Target, a DUF2500 family protein from Lachnospiraceae (possibly one domain of it): MTICYIYVSFIISKIKKKEGKIMKLTMNANYLNRESKPGIKDPNKINYTVLFMQGTDTVTLYTTEQVFNNLEIVPPMTECKVSLDYNSQYRSLRLMDVQPIKK

Starting nanobody: EVQLVESGGGLVQAGGSLRLSCAASGSTLSDSSNRWYRQAPGKQRELVASIWTNGVAKYVDSVKGRFTISRDNAENTLYLQMNSLKPEDTAVYYCWDFDPKYTYKSYWGQGTQVTVSS

A model of the two together, with the target as the first chain:
């Protein structure tokens, strides 16, 4: 009884640690371009990427189909508020939202 | 569950105006990215206008200066004011709702017919 409870609590604690930690980040950046390409490992899966610029620096970010599609009507060089999820376990960024900045 | 109900379509003469409404339930439009799409007979559905959570609106070239997308957060309703209507604006108009913050899901309304006669 006691040993089983201890093992269950230990397993639950390890599962929670493996979920990783998501840090929510935001930045302002100029939208430049977007691209969709078939996945290398699975051509039936589409990878969506968006390119942003701050000053002379650029970053390419992976995103979802819905966020990618939300940029359809946004002109290049539009300043946007960019919302990112940072996964600290994998040290990876994912684009979660893009909003053109109000004039 | 999200439901979107369009209304305000009808028959109008060229040069006239219509205001479309899209009443939302199960979704808070102030937290949403919203769009109007349209589909003419035998054509693919096409984007007309977008509005983001911060109120920025963007339009396709064919409707710029004639159409206005807006939102009433108190009534949880999306609008499309259509002025200077042309026969080529004849289509079924659909509202679209996307949650970019919590669910990352999108929803479609059932559509409302707009017919512009010469």

The site spans the target's helical Gln66, Val67, Asn69 and Asn70, a loop at Ile73–Pro75, and the strand and loop from Met96 to Lys102, along with Lys24, Thr78 and Lys81. Numbering is sequential along each chain, not by an antibody scheme. Every structure and binding outcome here is computed, not measured.

With N54S/W96F, predicted affinity falls sharply. In CDR2, Asn54 hydrogen-bonds to the backbone of target Pro100, while Trp96 in CDR3 only grazes target Gln66 and Asn70. The variant has no reliable pose, and either edit could be responsible.

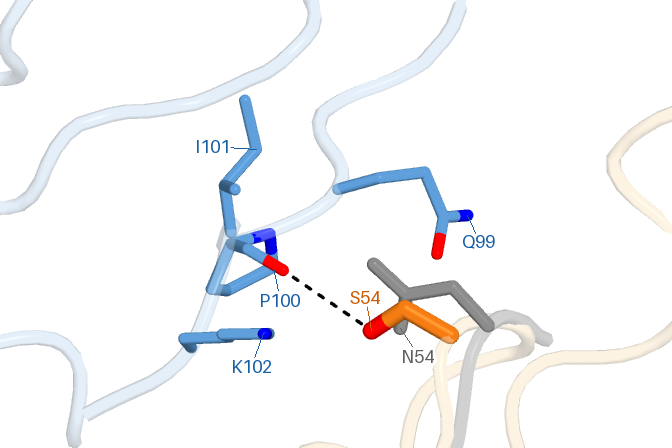
N54S near target Gln99, Pro100, Ile101 and Lys102, with the old side chain gray, the new one orange and the target blue. Throughout, dashed lines are the polar contacts of just the one model drawn; the text counts only contacts that most of the models share.

P100D/Y104L is strongly disfavored by the calculation. These CDR3 positions rest on target Asp97 and Met96, respectively. No dependable complex forms, perhaps because Asp repels target Asp97 or Leu covers the methionine less well than a ring.

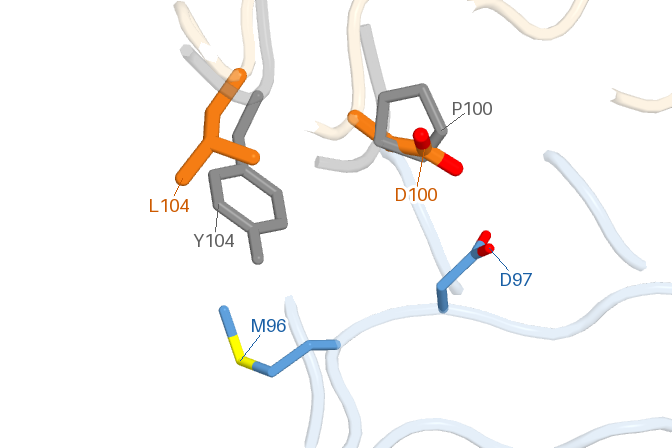
P100D/Y104L overlaid on the earlier pose, with target Met96 and Asp97.

N54Y/F98Y raises predicted affinity. Tyr54 trades the backbone hydrogen bond for packing against target Lys81 and Gln99. In CDR3, Tyr98 keeps the phenylalanine's contacts with target Gln66 and Val67, reaches target Asp97 and hydrogen-bonds to the Met96 backbone. Elsewhere, some contacts with target Asn70 give way to new ones with Gln99 and Ile73. The credit cannot be divided, and both edits enter the current lead.

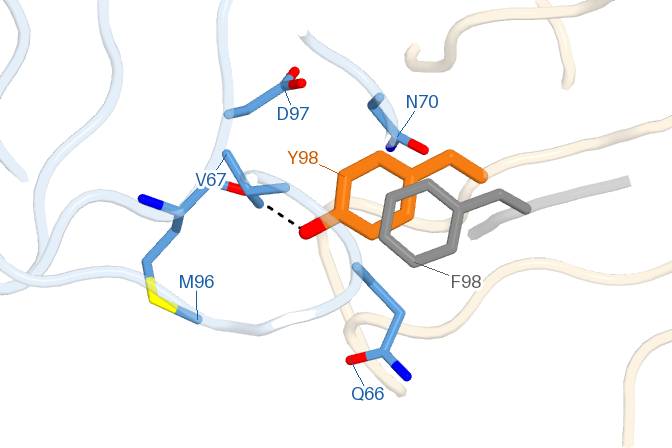
F98Y with target Gln66, Val67, Asn70, Met96 and Asp97.

After S106H, the modelled interaction gets much weaker. Ser106 in CDR3 sits at the fringe of target Gln66 and Asn70. The histidine variant yields no trustworthy pose, which such light contacts do not explain.

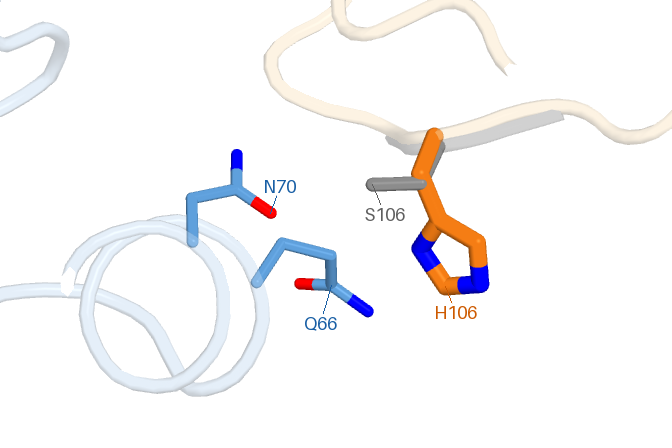
S106H overlaid on the earlier pose, with target Gln66 and Asn70.

G55D lowers predicted affinity. Gly55 in CDR2 has no stable contact, and Asp merely brushes target Lys103. Binder Arg35 loses its packing on target Ile73, although hydrogen bonds form to target Asn69 and Asn70. The loop may need glycine's backbone freedom.

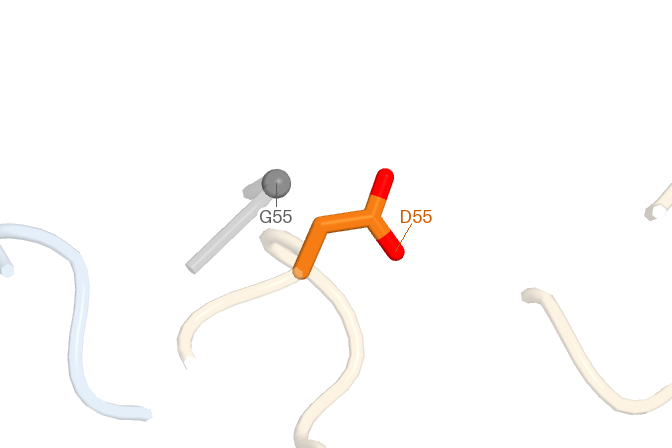
G55D, with no target residue close enough to draw.

With G55H, predicted binding is greatly reduced. A ring replaces the same noncontacting glycine, and no convincing pose remains. Together with the aspartate result, this suggests that the loop has difficulty accommodating a side chain here.

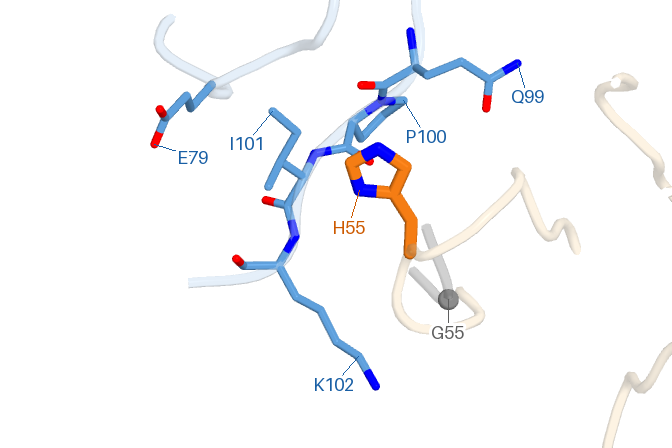
G55H overlaid on the earlier pose, with target Glu79 and Gln99–Lys102.

S33R/Y98T gives a far lower predicted affinity. Ser33 in CDR1 hydrogen-bonds to target Gln99, and Tyr98 bridges the target's helix and strand. The placement becomes uncertain, possibly because Arg crowds the interface or Thr is too short to span it.

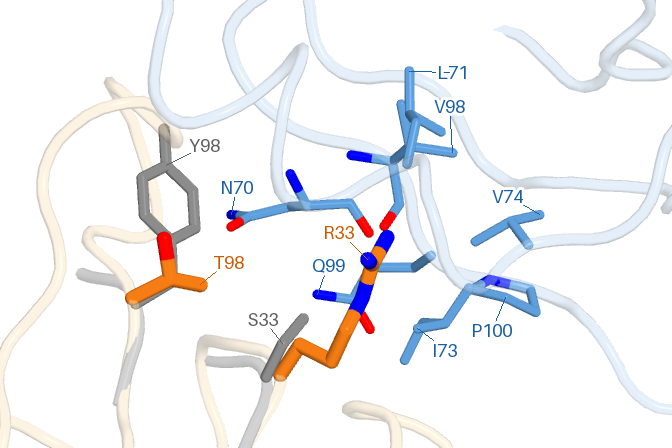
S33R/Y98T overlaid on the earlier pose, with target Asn70, Leu71, Ile73, Val74 and Val98–Pro100.

The calculation heavily disfavors K101Y. Lys101 in CDR3 has no persistent target contact, yet the variant lacks a reliable pose. Its positive charge may help near target Asp97, but the contacts offer no explanation.

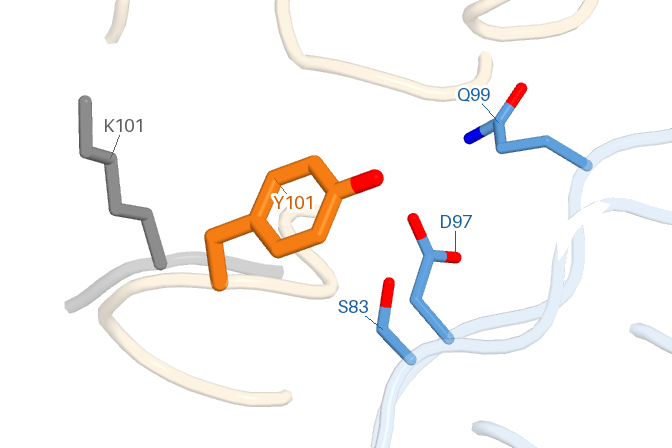
K101Y overlaid on the earlier pose, with target Ser83, Asp97 and Gln99.

For D31Y/R35T in CDR1, predicted affinity drops steeply. Asp31 makes no lasting contact, whereas Arg35 hydrogen-bonds to the backbone of target Asn70 and lies against Ile73. No clear pose emerges. Thr probably cannot reach as far, though Tyr31 may share the blame.

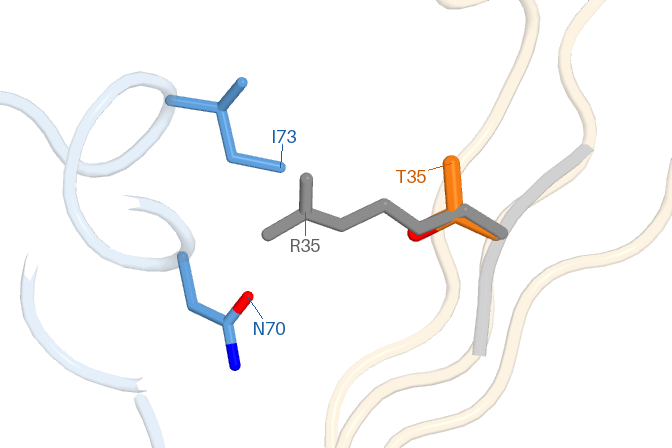
R35T overlaid on the earlier pose, with target Asn70 and Ile73.

R35M weakens the modelled interaction. Met packs against target Asn70 but loses arginine's backbone hydrogen bond and Ile73 contact, while binder Trp52 shifts from target Ile73 toward Asn70 and Val74. A long side chain seems enough to hold the pose, with a hydrogen-bond donor adding to it.

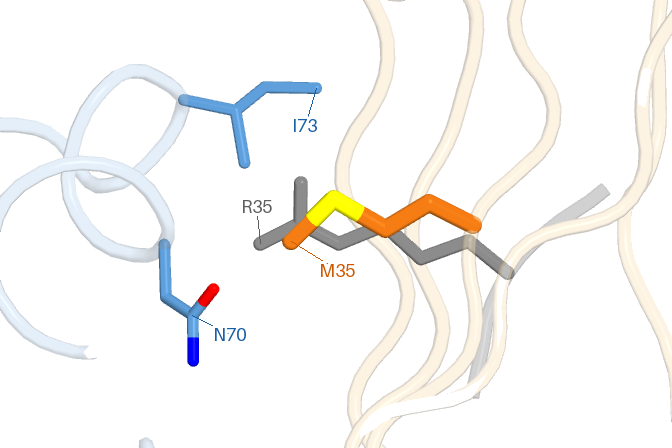
R35M with target Asn70 and Ile73.

With Y98F, predicted affinity is much lower. The edit removes only the hydroxyl that bonds to the backbone of target Met96, yet the pose becomes unreliable. Phe is compatible with the starting design, so the need for this hydroxyl apparently depends on the background, which now includes Tyr54.

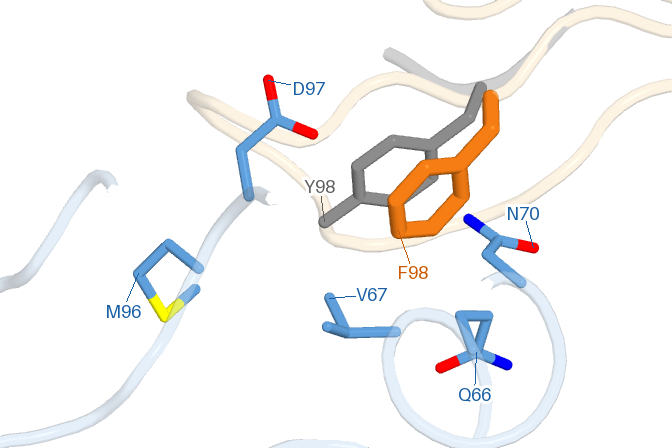
Y98F overlaid on the earlier pose, with target Gln66, Val67, Asn70, Met96 and Asp97.

Y54I reduces predicted binding. Ile touches target Ile101 instead of Lys81 and Gln99, and binder Val56 loses its packing on target Pro100 and Ile101. A flat ring probably suits the long lysine and glutamine side chains better than a short, branched group.

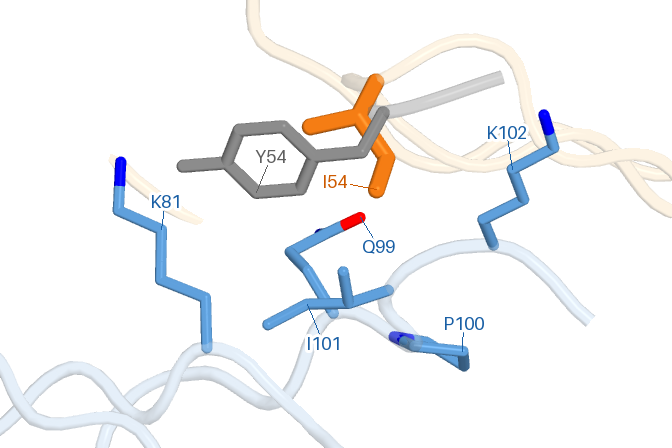
Y54I with target Lys81 and Gln99–Lys102.

Under S50R/Y98E, the modelled interaction gets far weaker. Ser50 in CDR2 only skims target Ile73, so Arg would bring bulk and charge to a hydrophobic spot. Glu98 gives up the ring and would put an acid near target Asp97. Either could account for the lack of a settled pose.

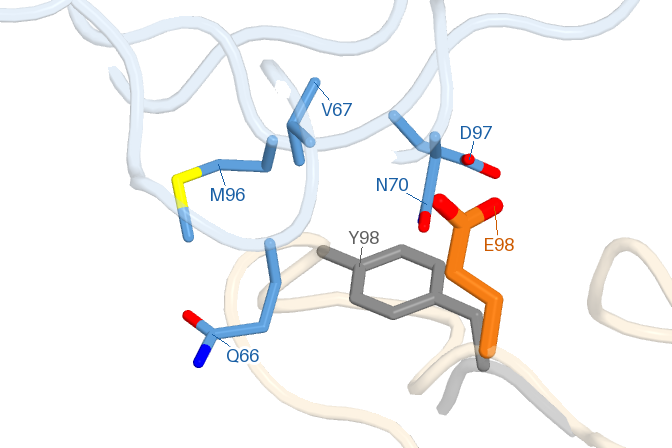
Y98E overlaid on the earlier pose, with target Gln66, Val67, Asn70, Met96 and Asp97.

A57I is favored by the calculation and joins the current lead. Neither residue at this CDR2 position makes a steady target contact, so the interface does not explain the gain. A β-branched side chain may stabilize the local strand.

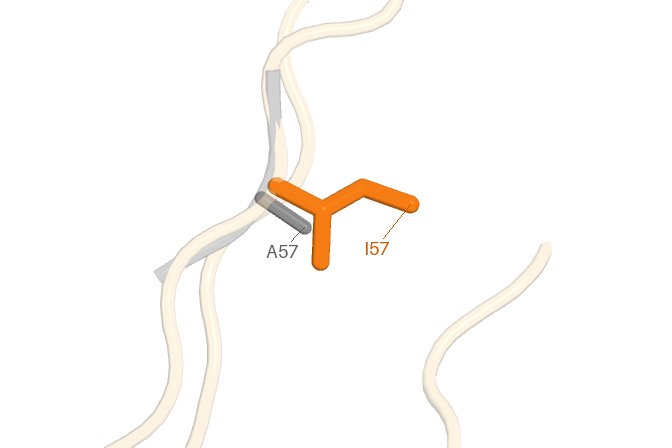
A57I, with no target residue close enough to draw.

With T53I, predicted affinity rises, and the edit is kept. This CDR2 residue retains its backbone hydrogen bond to target Gln99 and replaces the side-chain bond with packing. Binder Lys58 loses a hydrogen bond to the target Ile73 backbone, and Tyr98 loses its contact with target Val67 and its bond to Met96. Covering the glutamine appears to outweigh these losses.

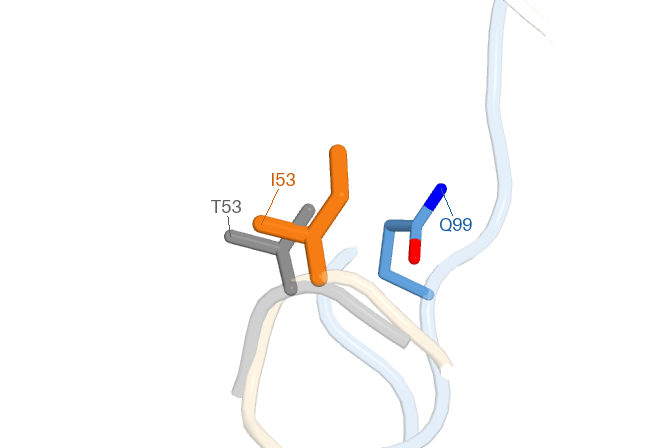
T53I with target Gln99.

K58M/S106H improves predicted binding, and both edits are kept. Lys58 in CDR2 makes only glancing contacts, whereas Met settles against target Ile73, Val74, Pro75 and Pro100, a nonpolar patch suited to its uncharged chain. His106 keeps the hydrogen bond that Ser now makes to target Gln66 and adds packing. Binder Arg35 and Trp52 shift from target Ile73 to Asn70, and Tyr98 gains a hydrogen bond to target Asp97. Since S106H alone is disfavored in an earlier background, Met58 is the likelier contributor, but no variant isolates it.

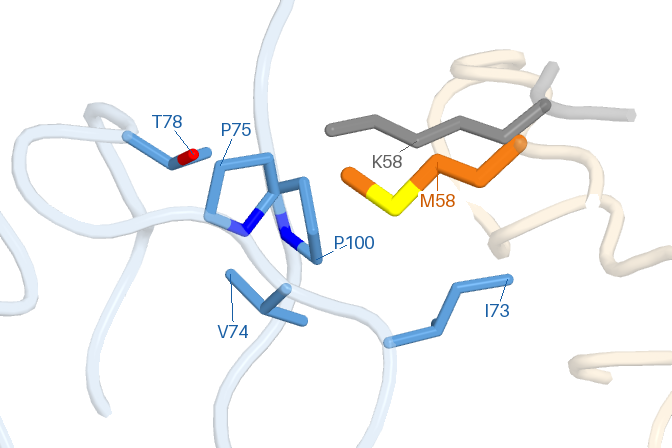
K58M with target Ile73, Val74, Pro75, Thr78 and Pro100.

The best design carries T53I/N54Y/A57I/K58M/F98Y/S106H, with a confidently modelled interface and a much higher predicted affinity than the start: EVQLVESGGGLVQAGGSLRLSCAASGSTLSDSSNRWYRQAPGKQRELVASIWIYGVIMYVDSVKGRFTISRDNAENTLYLQMNSLKPEDTAVYYCWDYDPKYTYKHYWGQGTQVTVSS

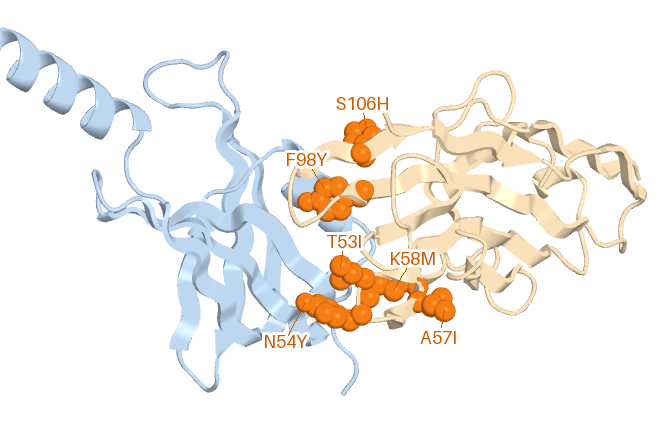
The final complex, with the target pale blue, the binder pale orange and the changed side chains as orange spheres.

For this target, the predictions favor a largely hydrophobic CDR2. Binder Trp52, Val56 and Met58, helped by framework Leu47, cover target Ile73–Pro75 and Pro100–Lys102. Ile53 packs against target Gln99, and Tyr54 lays a ring against target Lys81 and Gln99. Gly55 is best left alone, and Ile57 helps without touching the target.

Around that core, the calculation favors a long donor, binder Arg35, at the target Asn70 backbone, and a hydroxyl-bearing ring, Tyr98, between target Gln66 and Asp97. Binder Tyr104 meets target Lys24 and Met96, while His106 at target Gln66 is tolerated only in context. The predictions advise against removing the donor at binder position 35, the ring at 54 or the hydroxyl at 98, and against replacing Lys101 with Tyr. Acids facing target Asp97 and Arg at binder positions 33 or 50 also look risky, although that evidence comes only from paired edits.